Designing a minibinder against a RES domain-containing protein

The target is a RES domain-containing protein from Burkholderiales, or possibly one domain of it.

Target sequence: MKLAELEHAPDFILPAPSILYRVQRLQSRRSSVAVGPLRIPPRGLLVNRFDLANDEVAYFAESSEAAVYETLARREATSLSMSTVASRGLLTLQTTAPLRLLDLRFHAGAWPVLQSLRYRETQELAGEARDAGFGGIFYRSAQQYGSDCVVLFGTQAMRCVRLITRLPLVNASGALHRAAADAIRGARVPLTP

Starting binder: MTLRERGKELYERIEDGEVELEDLTLEERILYRAYKYNREEGGKDYLSFDEMVEFFRLTMHDI

Structure prediction before any mutation:
């Protein structure tokens, strides 16, 4: 999908401070790239909606619950194990500088592809947004209706977030985080031991 | 005996090898799993034991 097809997609300046949420592994994979508190996949995997071939991307949600829907309690998931949940933590983050985003929040109605699994289309759009000087994309979640998400392009934009809290989804006492419980219940994803 | 106390007893018996998980009833498996994952009272961010029991009743498969 070409950026020019979005004739009415304004840019949006995400102000500082803004609160963002991310679910990530407590122990990062060997191939992970570290940017401050973030542990992100290496560039070029092209497995996620707005991934770039030539730069890293980081995904965030507007709420803790949305971050769990986006990562674990997905609509397409056939099951989710407690061991997977226990391997994840919830980051509460704060932006430290304004971020210029391509604002897609109001285009999903006319452009259902933006919430589809046709990732070649949305990845092409992400590449064009990056080339046009956007620091990321502001968009509607495909996993939790009505919630908003942010993707940031490259390590420079990612350095504009700082950690407020990091809570494991399953704590040392074995208790489940409320955001994980709410998302798993809401998605009805089958939970296994 | 509270549900938590019963969950603790089941957990200890399983871990000590006194009983097998397959010999437990469905309700006993739920209590075992809830205690395994929530040995202390919850709080603001985390479910309590009773909330864990109810959550597992609604969502847990292959328990």
């Amino acid at each position: 999908m070409k950026l020019a097809e979005l004739e009415h997609a304004p840019d949006f300046i995400l102000p500082a401070p803004s609160i963002l949420y991310r679910v990530q592994r407590l122990q990062s994979r060997r191939s992970s790239v570290a940017v401050g508190p973030l542990r992100i996949p290496p560039r070029g995997l092209l497995v996620n909606r707005f991934d770039l071939a030539n730069d890293e991307v980081a995904y965030f949600a507007e709420s803790s619950e949305a971050a769990v829907y986006e990562t674990l309690a997905r609509r397409e998931a056939t099951s989710l194990s407690m061991s997977t949940v226990a391997s994840r933590g919830l980051l509460t983050l704060q932006t430290t500088a304004p971020l210029r985003l391509l604002d897609l929040r109001f285009h999903a109605g006319a452009w259902p592809v933006l919430q589809s699994l046709r990732y070649r289309e949305t990845q092409e759009l992400a590449g064009e947004a990056r080339d046009a000087g956007f620091g990321g994309i502001f968009y509607r979640s495909a996993q939790q209706y009505g919630s908003d998400c942010v993707v940031l392009f490259g390590t420079q934009a990612m350095r504009c977030v700082r950690l407020i809290t990091r809570l494991p989804l399953v704590n040392a006492s074995g208790a489940l985080h409320r955001a994980a419980a709410d998302a798993i219940r809401g998605a009805r994803v089958p939970l296994t031991p | 005996m509270t549900l938590r106390e019963r969950g603790k007893e089941l957990y200890e018996r399983i871990e000590d090898g006194e009983v097998e998980l397959e010999d437990l009833t469905l309700e006993e498996r739920i209590l075992y799993r809830a205690y395994k994952y929530n040995r202390e009272e919850g709080g603001k961010d985390y479910l309590s034991f009773d909330e864990m029991v109810e959550f597992f009743r609604l969502t847990m498969h292959d328990i």

Every structure and effect described here is computed, and none is measured.

1. The starting binder has no reliable pose, so no contacts can be assigned. What is the predicted verdict on swapping its helical glycine 7 to alanine and arginine 33 to isoleucine, plus loop residues arginine 39 to proline and aspartate 62 to asparagine? Highly beneficial, and this becomes the working design. Ile33 grazes target Pro193, Pro39 grazes target Ser173, and Asn62 brushes target Thr192 and Pro193. Ala7 makes no stable contact. Such light touches explain little, though alanine and proline may steady the fold.

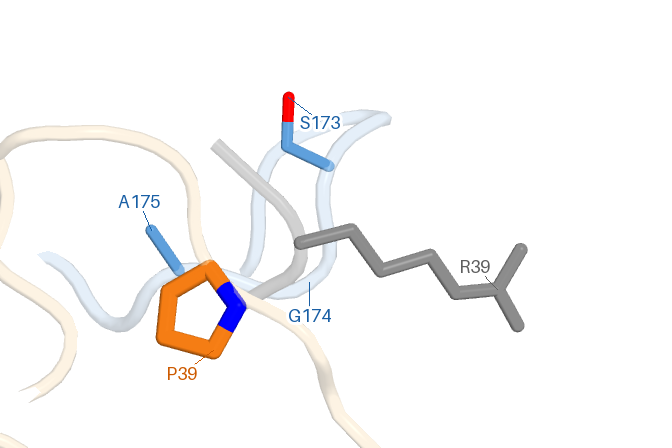
Arginine 39 to proline beside target Ser173, Gly174 and Ala175, with the old side chain gray, the new one orange and the target blue. Dashes in these pictures mark polar contacts in a single prediction; the text goes by what most predictions agree on, which may be fewer bonds.

2. Binder loop residue Leu21 has no stable contact, while His61 rests on target Pro190 and bonds backbone to backbone with Leu191. Is any binding benefit predicted from leucine 21 to phenylalanine with histidine 61 to aspartate? Yes, and both are kept. Neither new residue holds the target, but binder Tyr37 and Thr59 now meet target Gly174 and Leu191, respectively, so the gain may be indirect.

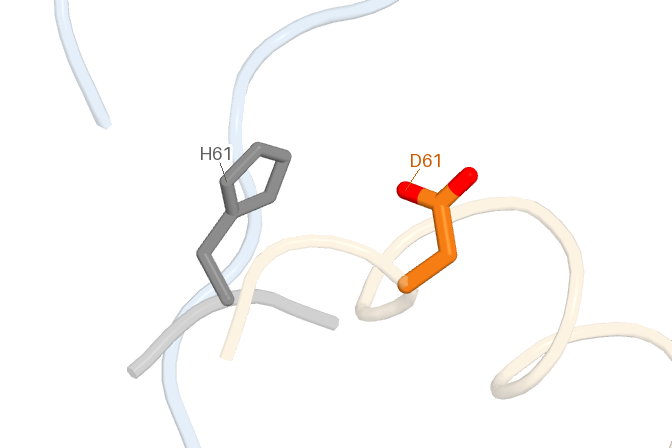
Histidine 61 to aspartate, with the old binder overlaid on the new pose and no target residue near enough to draw.

3. In the binder's loops, Gly43 makes a backbone hydrogen bond to target Arg178, and Ile63 lies against target Pro193. Are glycine 43 to tyrosine and isoleucine 63 to tyrosine expected to enhance or reduce affinity? To reduce it sharply. Tyr63 keeps its contact, but Tyr43 only skims target Asn171 and Arg178. The loop may need glycine's flexibility, though neither swap is tested alone.

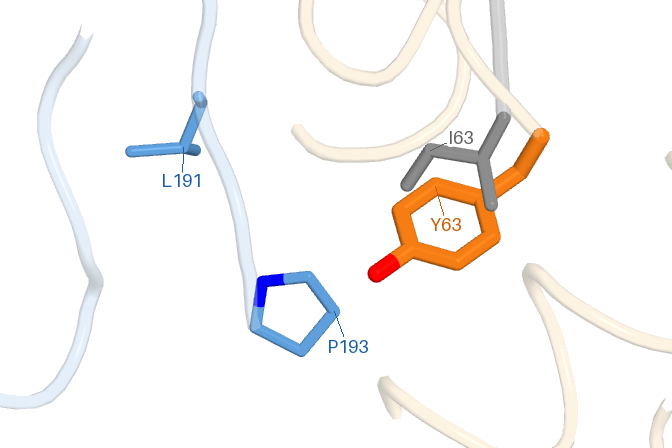
Isoleucine 63 to tyrosine near target Leu191 and Pro193.

4. Met52, in the binder's third helix, packs against target Leu176. What is the predicted verdict on methionine 52 to isoleucine? Severely detrimental. Ile52 hardly reaches Leu176, and the binder loses contacts with target Gly174, Ala175 and Arg178. Methionine's long, flexible, nonpolar chain probably fits where a shorter, branched one cannot.

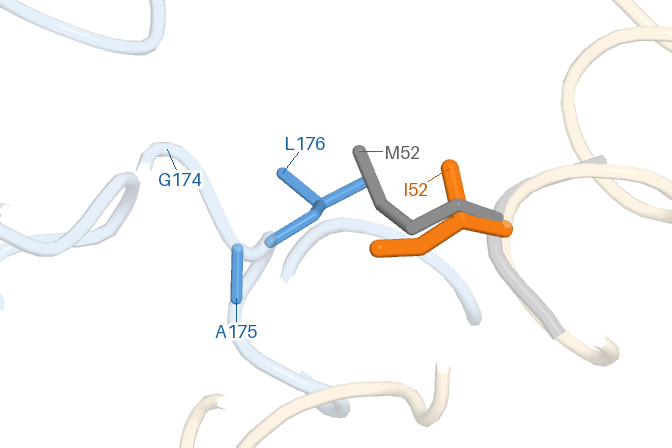
Methionine 52 to isoleucine beside target Gly174, Ala175 and Leu176.

5. Binder loop residue Gly42 has no lasting contact. Is any binding benefit predicted from glycine 42 to proline? Yes, and it joins the working design. The Pro42 backbone hydrogen-bonds to target Asn171. Binder Tyr37, Asp45 and Met52 gain target Val170, His177 and Ala175, respectively, although two backbone bonds to target Arg178 disappear. Proline probably stiffens the loop in a useful shape.

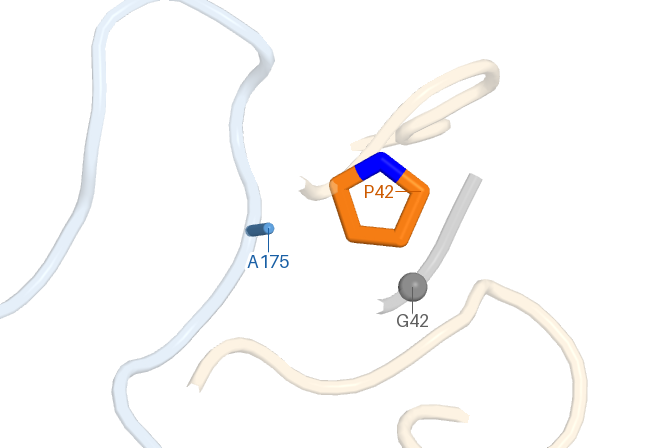
Glycine 42 to proline near target Ala175.

6. Binder Pro42 bonds to target Asn171, while Asp45 and Leu47 pair with the backbones of target Arg178 and Leu176. Helical Phe56 covers target Met82 and Leu191. Are proline 42 to alanine, aspartate 45 to asparagine, leucine 47 to valine and phenylalanine 56 to tryptophan expected to enhance or reduce affinity? To reduce it greatly, leaving no credible pose. Four contact sites change at once, so none can be singled out.

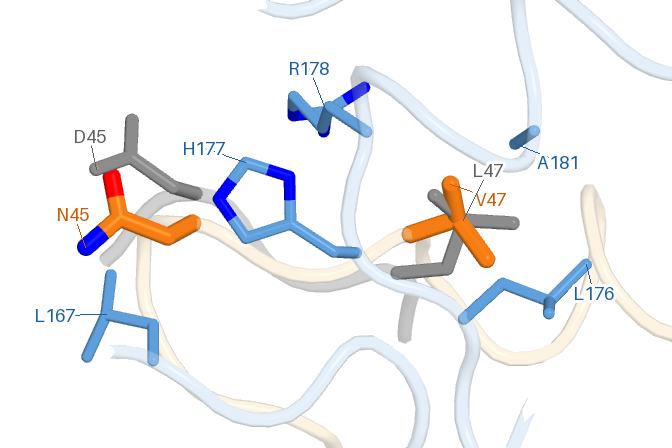
Leucine 47 to valine and aspartate 45 to asparagine, with target Leu167, Leu176, His177, Arg178 and Ala181.

7. On the binder's third helix, Met52 touches target Ala175 and Leu176, and Phe55 sits against target Leu176, Ala181, Ile184 and Leu191. What is the predicted verdict on methionine 52 to phenylalanine with phenylalanine 55 to lysine? Strongly detrimental. The pose shifts, and Phe52 retains only Leu176. Lys55 forms a salt bridge with target Asp182 but leaves Leu176, Ile184 and Leu191. Lost hydrophobic packing is a likely cause.

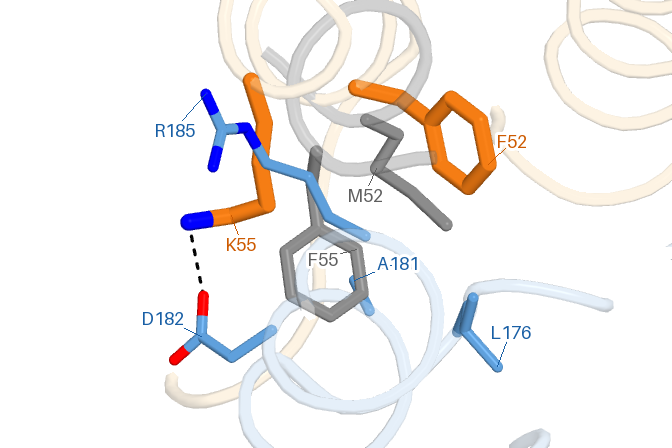
Phenylalanine 55 to lysine and methionine 52 to phenylalanine near target Leu176, Ala181, Asp182 and Arg185, with the old binder overlaid on the new pose.

8. Binder Ile33 touches target Pro193, Pro39 lies on target Gly174 and Ala175, helical Leu58 grazes target Arg185, and loop residue Met60 spans target Leu191 to Pro193. Is any binding benefit predicted from isoleucine 33 to tyrosine, proline 39 to arginine, leucine 58 to glutamate and methionine 60 to leucine? None; the set is a liability. Glu58 gains a salt bridge to Arg185, and Arg39 a backbone bond to target Ser173. But Leu60 misses target Thr192, and binder Pro42 loses its hydrogen bond. Such losses may outweigh the gains.

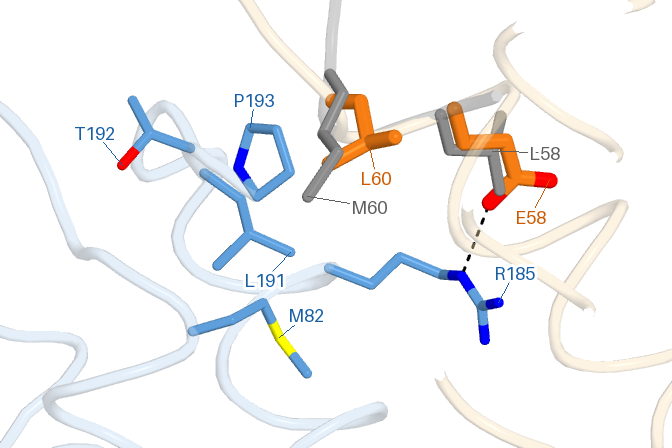
Methionine 60 to leucine and leucine 58 to glutamate, with target Met82, Arg185, Leu191, Thr192 and Pro193.

9. Binder Phe55 occupies the target's nonpolar patch around Leu176 and Ile184. Is phenylalanine 55 to lysine alone expected to enhance or reduce affinity? To reduce it steeply. The pose moves, and Lys55 pairs with target Asp182 while approaching the like charge of target Arg178. This swap suffices for a large loss, probably because a salt bridge cannot replace the ring's packing.

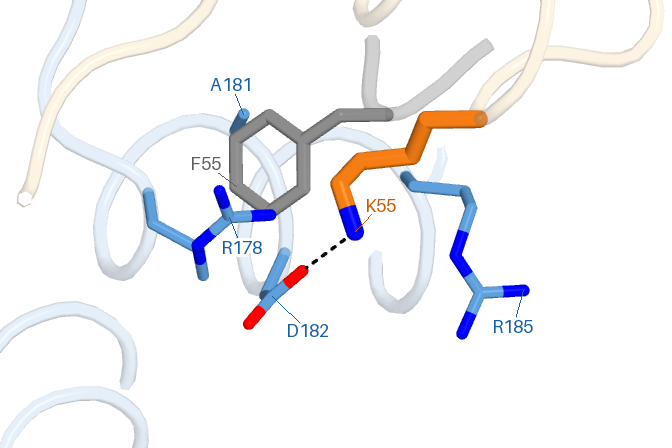
Phenylalanine 55 to lysine near target Arg178, Ala181, Asp182 and Arg185, with the old binder overlaid on the new pose.

10. Binder loop residue Lys44 makes no persistent contact. What is the predicted verdict on lysine 44 to glutamate? Highly detrimental. Its backbone now bonds to target Arg178, while binder Pro42 lets go of target Asn171. These small changes do not account for so large a drop.

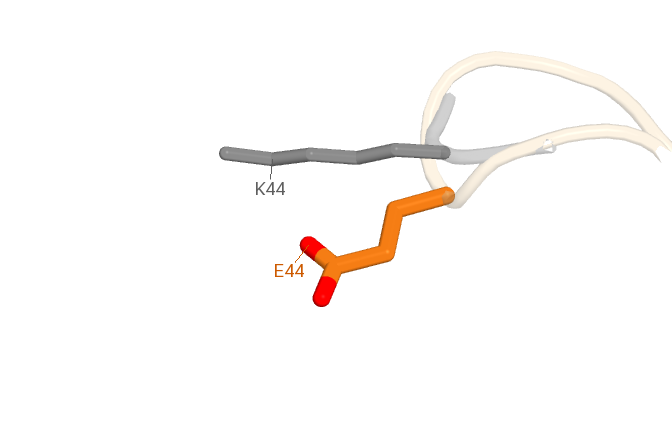
Lysine 44 to glutamate, with no target residue near enough to draw.

11. Tyr35, in the binder's second helix, has no stable contact, while Phe55 covers the nonpolar patch. Is any binding benefit predicted from tyrosine 35 to lysine with phenylalanine 55 to lysine? None; the pair is a serious liability. Lys35 makes no stable contact either, and Lys55 again reaches target Asp182 in a shifted pose. The missing ring is probably explanation enough.

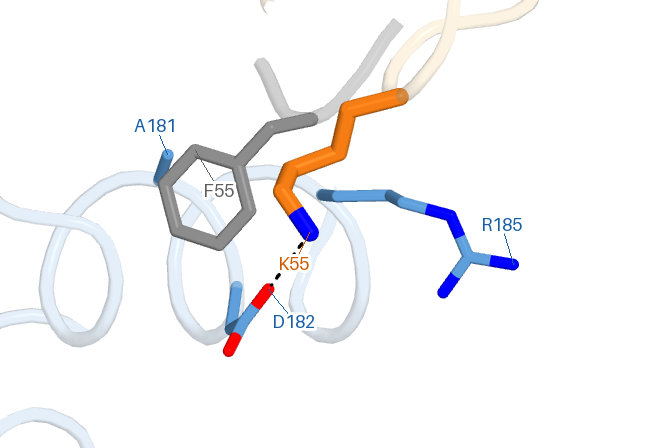
Phenylalanine 55 to lysine beside target Ala181, Asp182 and Arg185, with the old binder overlaid on the new pose.

12. Binder loop residue Asn38 brushes target Ser173, and Phe55 holds the same patch. Are asparagine 38 to aspartate and phenylalanine 55 to lysine expected to enhance or reduce affinity? To reduce it heavily. Asp38 loses touch, and Lys55 sits near both Asp182 and Arg178 of the target. The result resembles Lys55 alone, revealing little about position 38.

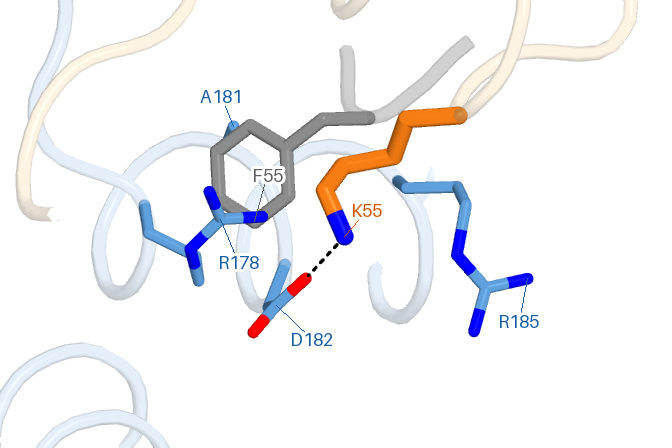
Phenylalanine 55 to lysine among target Arg178, Ala181, Asp182 and Arg185, with the old binder overlaid on the new pose.

13. Binder Phe55 and Met60 both touch target Leu191, and Met60 extends to target Thr192 and Pro193. What is the predicted verdict on phenylalanine 55 to lysine with methionine 60 to aspartate? Very detrimental. The binder shifts, and Asp60 holds nothing. A short, charged side chain seems ill suited to this largely nonpolar tail, but Lys55 masks its effect.

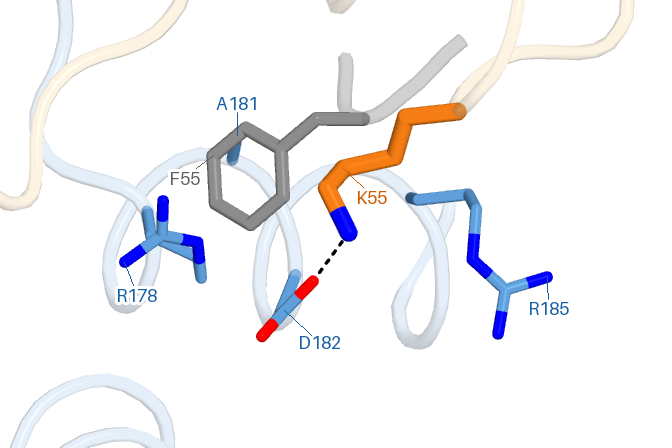
Phenylalanine 55 to lysine, with target Arg178, Ala181, Asp182 and Arg185 and the old binder overlaid on the new pose.

14. The backbone of binder loop residue Glu41 hydrogen-bonds to target Ser173. Is any binding benefit predicted from glutamate 41 to asparagine? No real benefit or harm, and the working design stands. That bond and the one from binder Pro42 vanish, while binder Lys44 and Asp45 pick up target Arg178 and Leu167, perhaps an even trade.

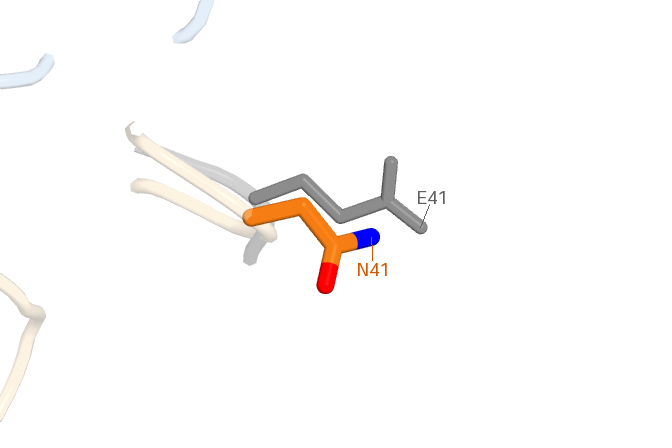
Glutamate 41 to asparagine, with no target residue near enough to draw.

15. Binder Tyr37 touches target Met82, Val170 and Gly174. Tyr46 bonds to the target's Pro168 backbone and nestles against its loop, while Leu47 and Thr59 pair with the backbones of target Leu176 and Leu191. Are tyrosine 37 to valine, tyrosine 46 to arginine, leucine 47 to asparagine and threonine 59 to tyrosine expected to enhance or reduce affinity? To reduce it drastically. No dependable pose remains, probably because several anchors change together.

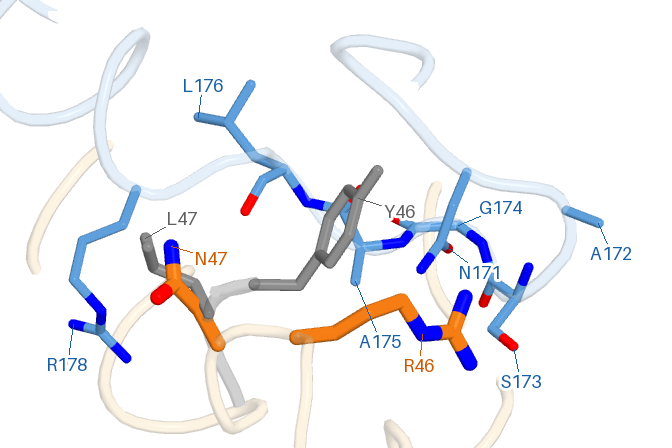
Tyrosine 46 to arginine and leucine 47 to asparagine, overlaid on the earlier pose beside target Asn171 through Leu176 and Arg178.

16. Binder Pro42 bonds to target Asn171, and Thr59, in the third helix, packs and bonds with target Leu191. What is the predicted verdict on proline 42 to aspartate with threonine 59 to asparagine? Strongly detrimental. Asp42 loses contact, Asn59 merely skims target Ile184, Arg185 and Leu191, and binder Ile33 and Ile63 leave target Pro193. Both ends of the interface appear to loosen.

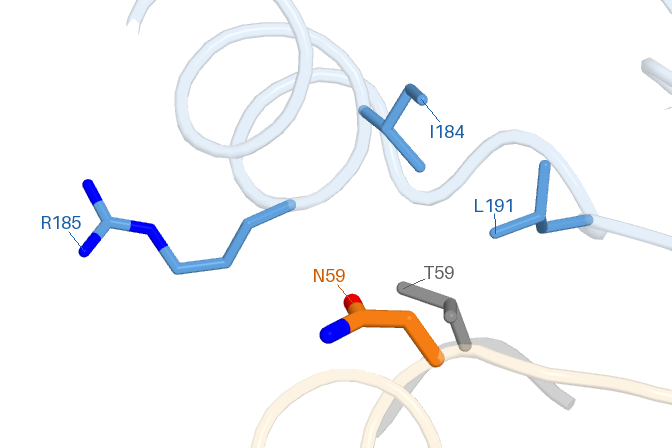
Threonine 59 to asparagine near target Ile184, Arg185 and Leu191.

17. Binder Pro42 and Tyr46 hold the target loop around Asn171, while Met52 and Phe55 share target Leu176. Is any binding benefit predicted from proline 42 to glutamine, tyrosine 46 to histidine, methionine 52 to glutamine and phenylalanine 55 to leucine? None; they are a major liability. Gln42 and His46 keep their predecessors' partners, but Gln52 only grazes the loop, and Leu55 packs on just target Ala181 and Arg185. Weaker nonpolar packing is the likeliest reason.

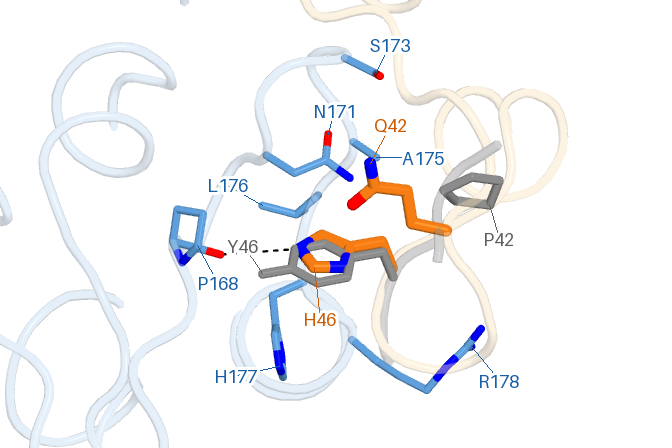
Tyrosine 46 to histidine and proline 42 to glutamine, with target Pro168, Asn171, Ser173 and Ala175 through Arg178.

18. Binder Asn38 brushes target Ser173, Asp45 engages target His177 and Arg178, Phe55 covers the nonpolar patch, and Ile63 touches target Pro193. Are asparagine 38 to tyrosine, aspartate 45 to tryptophan, phenylalanine 55 to leucine and isoleucine 63 to phenylalanine expected to enhance or reduce affinity? To reduce it severely, with no trustworthy pose. Added loop bulk or the lost ring at 55 could be responsible.

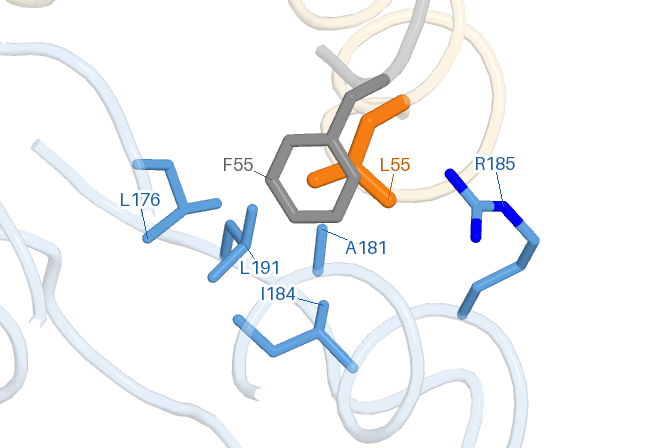
Phenylalanine 55 to leucine, with target Leu176, Ala181, Ile184, Arg185 and Leu191.

The best design overall comes from trial 5 and carries Ala7, Phe21, Ile33, Pro39, Pro42, Asp61 and Asn62. It is predicted to bind far better than the start, with a confidently modelled interface.

Final binder: MTLRERAKELYERIEDGEVEFEDLTLEERILYIAYKYNPEEPGKDYLSFDEMVEFFRLTMDNI

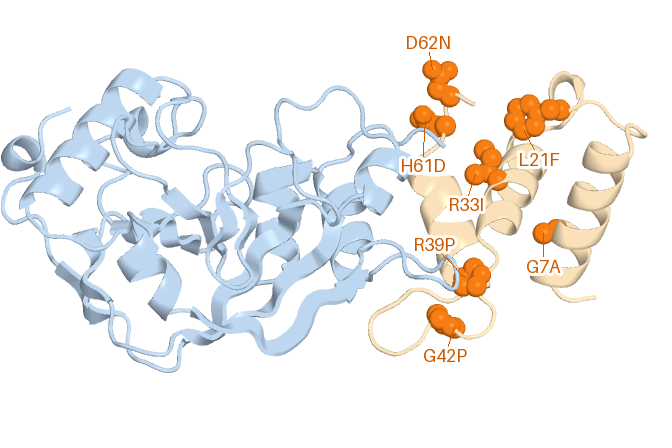
The final complex, with the target pale blue, the binder pale orange and side chains that differ from the start as orange spheres.

The predictions favor a nonpolar center: the binder's aromatic Phe55 on target Leu176, Ala181, Ile184 and Leu191, with flexible Met52 on target Ala175 and Leu176. Along the target's loop, they favor rigid Pro42 on the binder. The modelled grip there also uses binder Tyr37 and Tyr46 for packing, Asp45 and Leu47 for backbone pairing, and Glu51 for a salt bridge to target Arg178. At the target's tail, binder Thr59 pairs with the Leu191 backbone, while nonpolar Ile33, Phe56, Met60 and Ile63 supply packing. These supporting positions are never varied alone, so their preferences are less certain.

On the binder, the predictions argue against lysine at 55, isoleucine at 52, glutamate at 44, changing several anchors at once, and giving up hydrophobic packing for a salt bridge.